The target is a Rieske domain-containing protein, and the chain modelled here may be only one domain of it. Rieske domains are best known for holding a two-iron, two-sulfur cluster between cysteine and histidine side chains.

Target sequence: MFIALERLINLDEGYRRSFQVAGRSLLLLVVEGQPVLLENRCPHQGASLHDASLQGRVLRCARHGVEFDLRSGQALNAQCTGLSLLHTAYDGDRIGVDL

The site lies where a short helical stretch, L8 to N10, meets the loop that follows it (L11, D12, E13), strand residues V30, Q34, P35, Y90 and D91, and the turns at E32, G33, G92 and D93. It is a mixed surface: greasy patches at L8, I9, L11, V30 and P35, an exposed ring at Y90, and many acids around them. The binder is a nanobody, a single antibody domain that reaches its target mainly through three loops, CDR1, CDR2 and CDR3. Everything below, poses and rankings alike, was computed from a model's own scoring of the interface; nothing was measured in a laboratory.

Starting nanobody, numbered sequentially like the target: DVQLVESGGGLVQAGGSLGLSCAASGTRYVIYSMGWYRQAPGKQREMVATSAIGGSTNYADSAKGRFTISRDNAKNTVYLQMNSLKPEDTAVYYCNYVTLRKGSGEVEYWGQGTQVTVSS

Modelled complex:
Amino acid sequence: MFIALERLINLDEGYRRSFQVAGRSLLLLVVEGQPVLLENRCPHQGASLHDASLQGRVLRCARHGVEFDLRSGQALNAQCTGLSLLHTAYDGDRIGVDL
Amino acid sequence: DVQLVESGGGLVQAGGSLGLSCAASGTRYVIYSMGWYRQAPGKQREMVATSAIGGSTNYADSAKGRFTISRDNAKNTVYLQMNSLKPEDTAVYYCNYVTLRKGSGEVEYWGQGTQVTVSS
């Protein structure tokens, strides 16, 4: 089932928005022209990632400074599970997710 | 600004194969469509194949069954594998990227073109 999140025309570099979808908090980012969709929950201790800092493709959780590679989701400076990356889906002029 | 770099063109005998690639650099916008167009001398530019961000592809009738478009979103690169080439495939091949921008709508970018020559 496709759930629309955002219109493609709104996906400028630096885009960041959270969404509540089917009881989950998802975070949509655009980095270097690439949309990245992930669960809005730091794998370390569950903090929201909405206020995380971003340098290149590295997302740094604001709470404990754990850094994640946005391409792989892997933690770079801690031993924890990686980000929960979701596949983006598309329908017409919209980006979304199939759940 | 977005810059498109094409490669892979050249001279090939009829029945042969060529692979084209086109990479975008400098993009700050999501690329909605990547594609290949061609223009033979004295003719209008025509679509050859397109690949939408959601994975759908579209081919000109003249390309179906012989050409395959693919894209690597992580590299912002589009490819065209051309098999069973015919002299009528001789043309300058252009890559085309389409972005969406708030206020501007669809914004297209074109490569400089790469010559494909198919000898009989």

In the starting model, CDR1 carried much of the interface. The binder's V30 sat against the target's L11, V30 and P35, its Y32 covered L8, and the backbone of R28 paired with that of E13. I53 in CDR2 lay on Y90, L100 in CDR3 lay on I9, and framework residues N73 and N76 both hydrogen-bonded to Q34. This design was the first reference.

The first variant combined Y29->P in CDR1 with I53->V and G54->V in CDR2. It ranked lower than the reference. I53 had packed against Y90, while Y29 and G54 had made only slight contacts, with D12 and G33 and with Y90 respectively. The model gave no trustworthy placement for the new side chains, so the loss could not be assigned to any one of the three. The reference stayed.

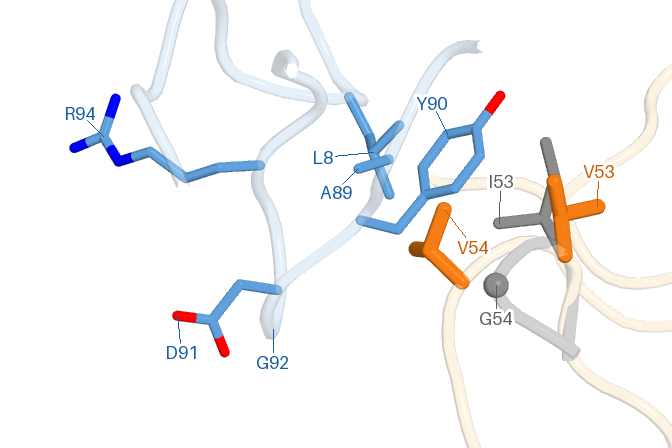
I53->V and G54->V in CDR2, with the variant laid onto the earlier design's pose: old side chains gray, new ones orange, and target residues L8, A89, Y90, D91, G92 and R94 blue. Only one of the repeated predictions is pictured each time, with dashes for its possible hydrogen bonds; the text goes by what most predictions agree on, which may be fewer bonds.

The next variant carried a single CDR1 mutation, V30->H. It was a poorer predicted binder than the reference. V30 had filled a greasy pocket formed by L11, V30 and P35 of the target, and the histidine had no reliable pose there. A likely reason is that a larger, more polar ring suits such a pocket less well than a compact hydrocarbon side chain.

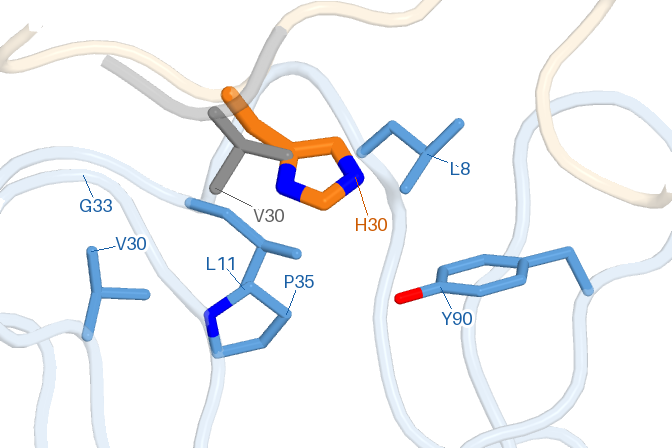
V30->H in CDR1, with target residues L8, L11, V30, G33, P35 and Y90.

Y29->W, G54->P and R101->V were then tried together, touching all three loops. By the score, the variant was inferior to the reference. None of the three original residues had done more than graze the target: Y29 near D12 and G33, G54 near Y90, R101 near I9. With the new interface unresolved, the contacts did not say which mutation was responsible.

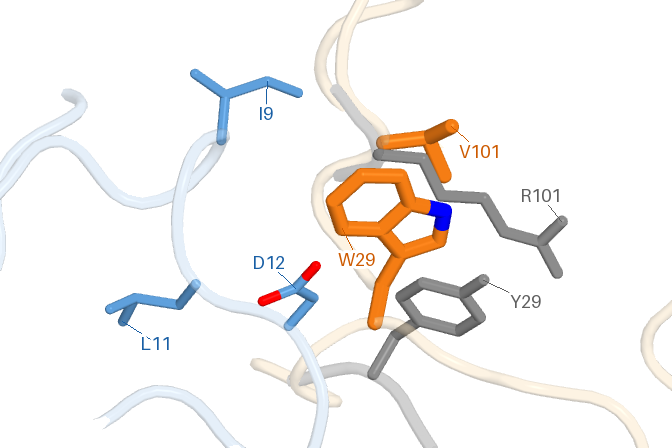
Y29->W in CDR1 and R101->V in CDR3, with target residues I9, L11 and D12.

Another triple variant paired two CDR1 mutations, V30->T and Y32->D, with R101->F in CDR3. It, too, was predicted to diminish binding relative to the reference. V30 and Y32 had been the main greasy contacts of CDR1, the latter resting on L8. Both replacements were more polar, which probably weakened the fit to that surface, though the binding mode was uncertain and R101->F may have contributed.

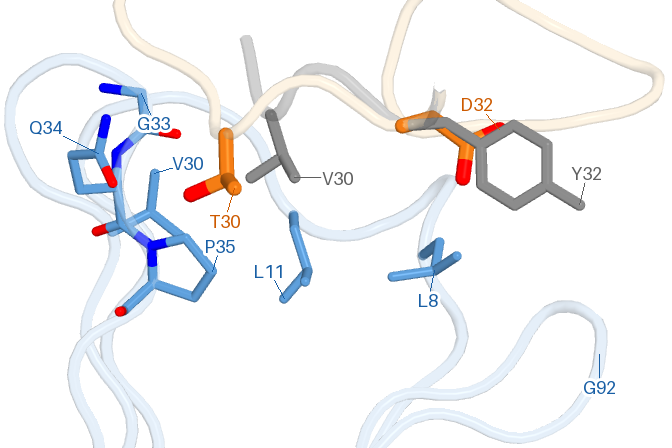
V30->T and Y32->D in CDR1, with the variant laid onto the earlier design's pose and target residues L8, L11, V30, G33, Q34, P35 and G92.

K102->R was tested alone in CDR3. It scored level with the reference, which was therefore kept. The lysine had only brushed I9, N10 and D12, whereas the arginine's side chain was modelled with a hydrogen bond to the backbone of N10 and a salt bridge to D12. Those contacts look favorable on paper, yet they brought no predicted gain; perhaps their benefit was offset by the cost of leaving water.

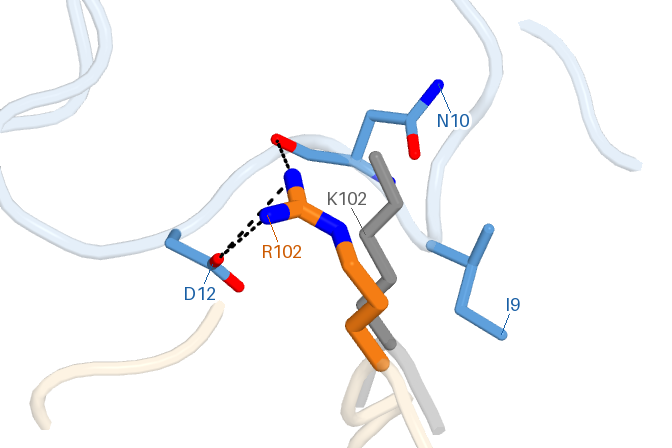
K102->R in CDR3, with target residues I9, N10 and D12.

The same K102->R then appeared beside Y29->F and L100->Y. This combination ranked lower than the reference. L100 had packed on I9, and Y29 had lightly touched D12 and G33. Since K102->R alone had been neutral, suspicion falls on the other two mutations or on the combination, but the model settled on no dependable pose that could separate them.

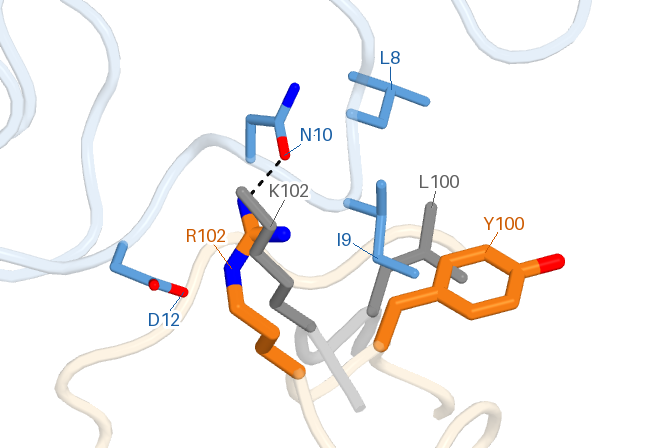
K102->R and L100->Y in CDR3, with target residues L8, I9, N10 and D12.

G54->F in CDR2 was joined by L100->V and R101->K in CDR3. The variant was expected to reduce affinity compared with the reference. L100->V shortened the side chain that had covered I9, which may have left that patch less well filled. G54 and R101 had made only marginal contacts, and without a confident new interface their shares remained unknown.

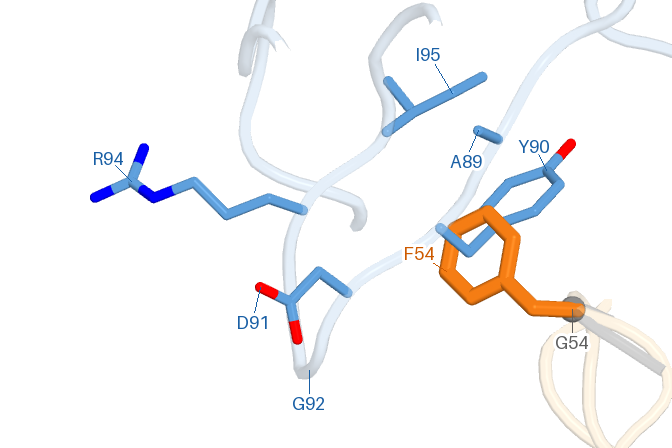
G54->F in CDR2, with the variant laid onto the earlier design's pose and target residues A89, Y90, D91, G92, R94 and I95.

G54->D was made on its own. It was superior to the reference by the score and became the new reference. The glycine, with no side chain to offer, had only skimmed Y90. The aspartate packed against Y90, and its side chain hydrogen-bonded to the backbone of G92. That added polar anchor is the likeliest source of the predicted gain.

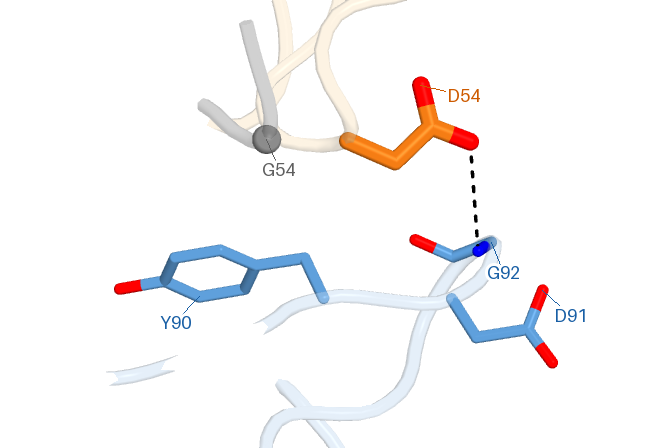
G54->D in CDR2, with target residues Y90, D91 and G92.

The same position was then changed by D54->N, which keeps the size of the side chain but removes its charge. The variant was a poorer predicted binder than the reference. No confident pose showed whether the contacts with Y90 and G92 survived. Because the two side chains are so alike in shape, the aspartate's negative charge probably mattered here.

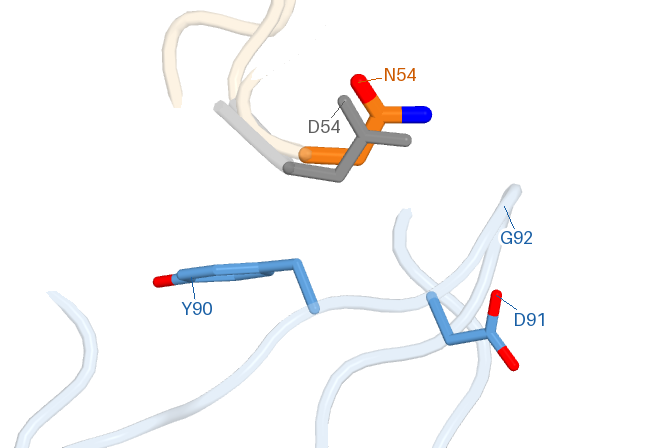
D54->N in CDR2, with target residues Y90, D91 and G92.

Next came R28->I and S33->L in CDR1 together with I53->V in CDR2. This variant ranked higher and replaced the reference. The backbone at position 28 exchanged its pairing with E13 for a hydrogen bond to Q34, V53 still packed on Y90, and L33 made no steady target contact. Elsewhere Y29 now packed on D12, E13 and G33, while V30 lost L11 and both N73 and N76 lost Q34. The improvement may reflect a resettled CDR1, but the three mutations cannot be credited separately.

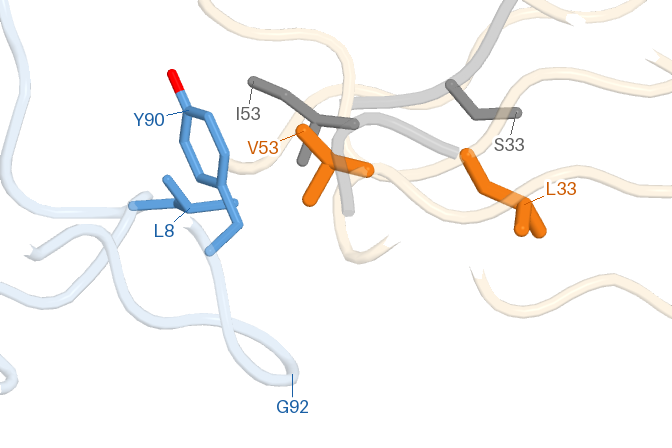
I53->V in CDR2 and S33->L in CDR1, with target residues L8, Y90 and G92.

Y32->M was a lone CDR1 mutation. It fell far below the reference in the ranking. Y32 had packed on L8 and D93 of the target, and the model found no convincing position for the methionine. Methionine is greasy enough for L8 but has no aromatic ring, which may be what this spot, shared between a leucine and an acid, needs.

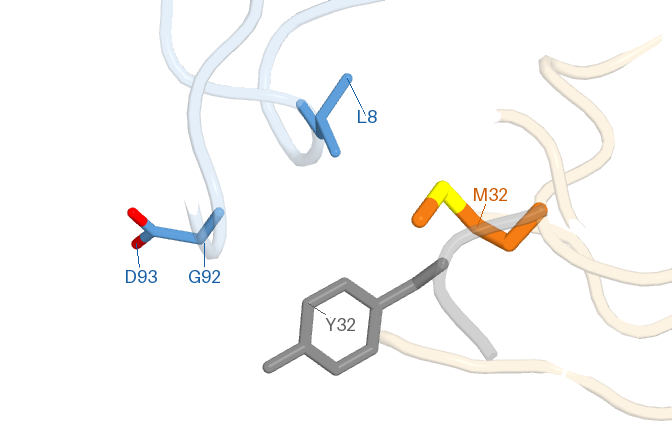
Y32->M in CDR1, with target residues L8, G92 and D93.

I28->F, L100->M and K102->R were combined across CDR1 and CDR3. The predicted loss against the reference was large. Position 28 had bonded to Q34 through its backbone, L100 had packed on I9, and K102's side chain had by now formed a hydrogen bond to N10. None of these could be traced with confidence in the variant, so the contacts offered no explanation and no single culprit.

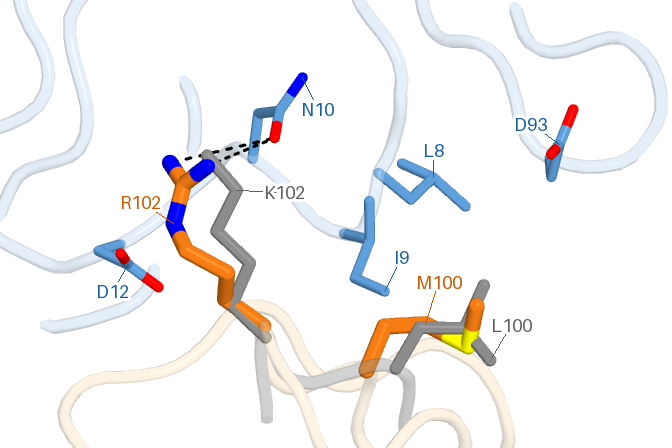
K102->R and L100->M in CDR3, with target residues L8, I9, N10, D12 and D93.

T99->V changed one residue at the base of CDR3. It was predicted to boost binding and became the reference. Neither the threonine nor the valine made a steady contact with the target, so the interface does not account for the gain. An indirect effect, such as a better-supported loop, is possible but was not shown.

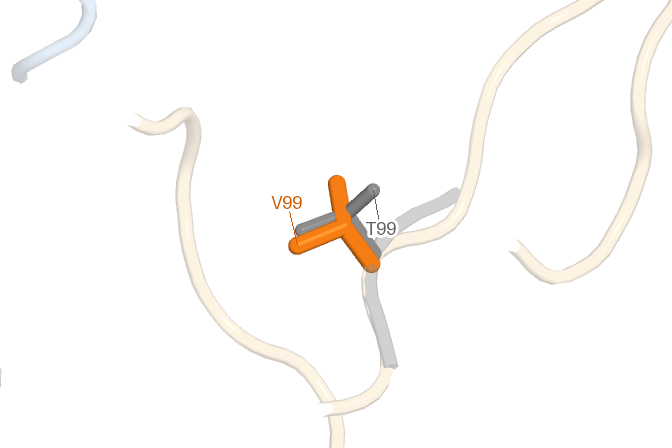
T99->V in CDR3, where no target residue is close enough to be drawn.

Y29->W was now tried by itself. It was far inferior to the reference by the score. The tryptophan kept the tyrosine's packing on D12, E13 and G33, yet two neighboring contacts vanished: the backbone hydrogen bond from I28 to Q34 and the salt bridge from R101 to D12. The bulkier ring probably fitted only by disturbing the residues around it.

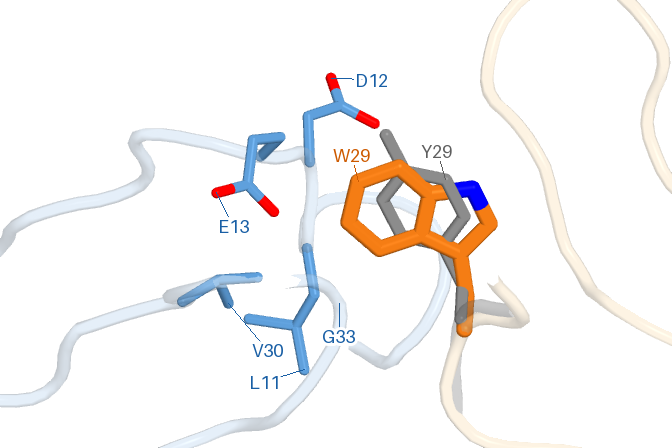
Y29->W in CDR1, with target residues L11, D12, E13, V30 and G33.

Y29->H, V53->I and K102->M were introduced together. The variant ranked far lower than the reference. H29 hydrogen-bonded to D12 but no longer packed on E13 or G33; I53 still covered Y90; M102 lay on I9 in place of K102's hydrogen bond to N10. I28 also lost its bond to Q34, and V30 its packing on L8 and Y90. The smaller histidine may have supported CDR1 less well, though the other two mutations share the uncertainty.

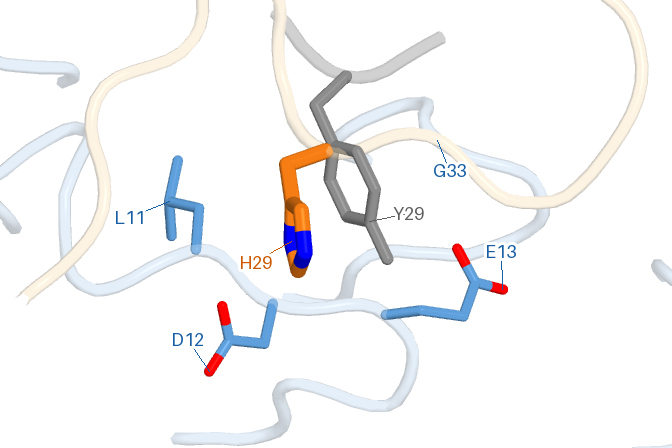
Y29->H in CDR1, with target residues L11, D12, E13 and G33.

S56->R in CDR2 was combined with S104->R and E108->S in CDR3. The set was expected to enhance affinity, and it became the reference. R56 formed a salt bridge with D91, where the serine had made no steady contact. Positions 104 and 108 touched nothing steadily before or after, and K102 traded its side-chain bond to N10 for a backbone pairing with I9. All three mutations made the binder more positive, which plausibly suits an acidic site, but their separate effects are unknown.

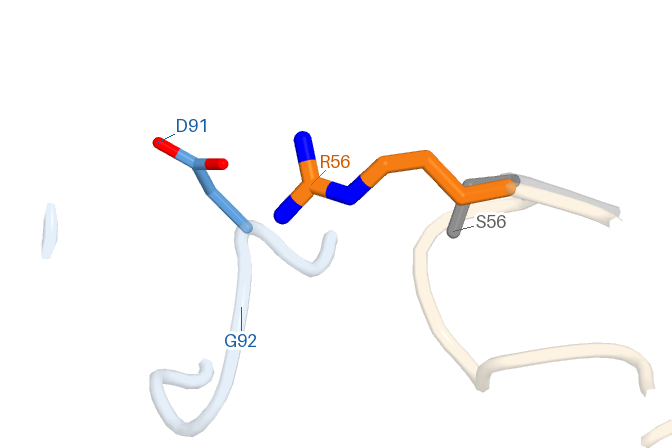
S56->R in CDR2, with target residues D91 and G92.

Y32->N returned to the middle of CDR1. It was a much poorer predicted binder than the reference. The tyrosine had again been resting on L8 and D93, and the asparagine had no reliable pose. A short polar side chain probably cannot replace the broad aromatic surface lost from L8.

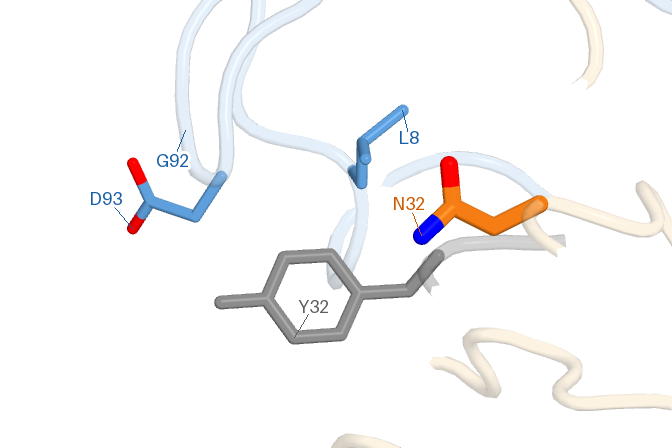
Y32->N in CDR1, with target residues L8, G92 and D93.

V30->F kept a greasy side chain in CDR1 but made it much larger. The variant was predicted to diminish binding severely relative to the reference. V30 had nestled among L8, P35 and Y90 of the target, and the phenylalanine could not be placed there with confidence. Since it is hydrophobic too, excess size is the more likely problem.

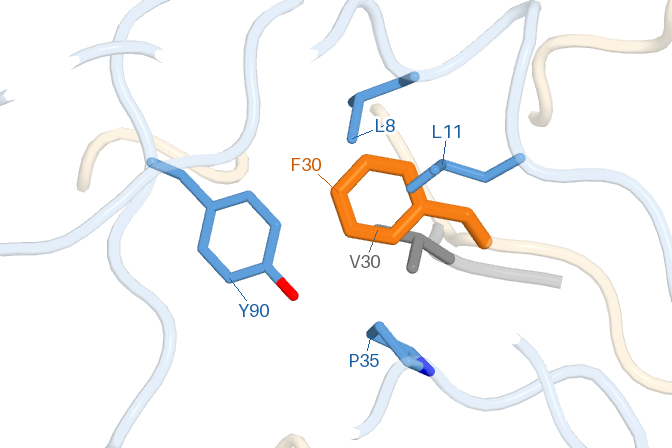
V30->F in CDR1, with the variant laid onto the earlier design's pose and target residues L8, L11, P35 and Y90.

D54->Q replaced the acid in CDR2 with a longer, neutral side chain. It was inferior to the reference by the score. Q54 still packed on Y90, but the hydrogen bond to the backbone of G92 was gone, as were the packing of Y32 on L8, the salt bridge between R56 and D91, and K102's backbone pairing with I9. Losing the charged anchor probably loosened this side of the interface, even though D54 had sat close to the like-charged D91.

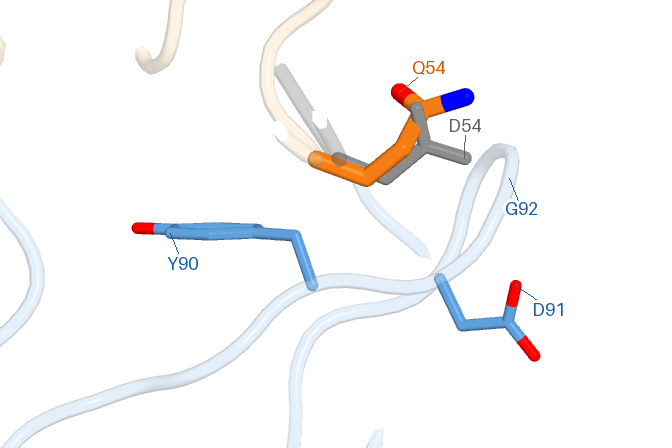
D54->Q in CDR2, with target residues Y90, D91 and G92.

The best design overall was therefore the one that had gained S56->R, S104->R and E108->S on top of the earlier accepted mutations.

Final nanobody: DVQLVESGGGLVQAGGSLGLSCAASGTIYVIYLMGWYRQAPGKQREMVATSAVDGRTNYADSAKGRFTISRDNAKNTVYLQMNSLKPEDTAVYYCNYVVLRKGRGEVSYWGQGTQVTVSS

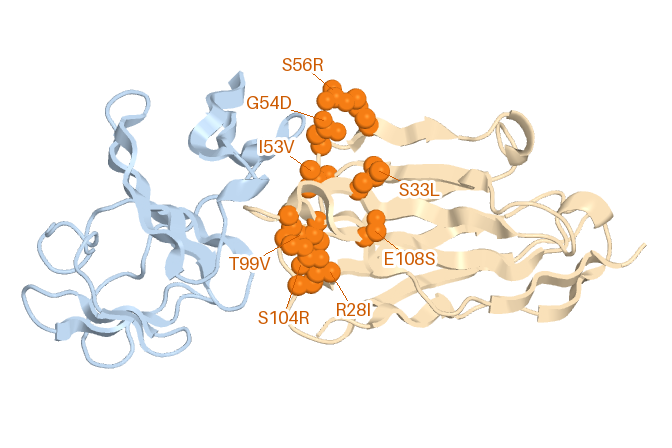
The whole final complex, with the target pale blue, the binder pale orange, and the side chains that differ from the start shown as orange spheres.

It ranked far above the starting design, although the model was only moderately confident in its interface. For this target, the predictions favor a CDR1 that presents a compact greasy side chain at position 30 and tyrosines at 29 and 32. V30 fits among L8, P35 and Y90; histidine and phenylalanine each lowered the ranking alone, and threonine did so in company. At position 32, methionine and asparagine were both costly as single changes, so an aromatic ring over L8 and D93 appears valuable. At position 29, tryptophan alone was harmful even though it kept the same packing, which warns against judging a mutation only by the contacts of the residue changed.

In CDR2, the predictions favor an aspartate at 54, packed on Y90 and bonded to the backbone of G92. The neutral amides N and Q both fell short, and the greasy or rigid replacements V, F and P appeared only in losing combinations. An arginine at 56 seems a sensible partner for D91, though it was never tested alone. Either valine or isoleucine at 53 can cover Y90, and the run does not establish which is better.

In CDR3, leucine at 100 is the safest choice over I9, since tyrosine, valine and methionine all appeared in weaker variants, but always alongside other mutations. R101 can pair with D12, and a basic residue at 102 is reasonable, with arginine no better than lysine when tested alone. The acids at D12, E13, D91 and D93 make positive charge around the rim attractive, while position 54 shows that a well-anchored acid can still be favored. The predicted gain from T99->V is a last reminder that a residue can matter without touching the target, and that the contacts will not always say why.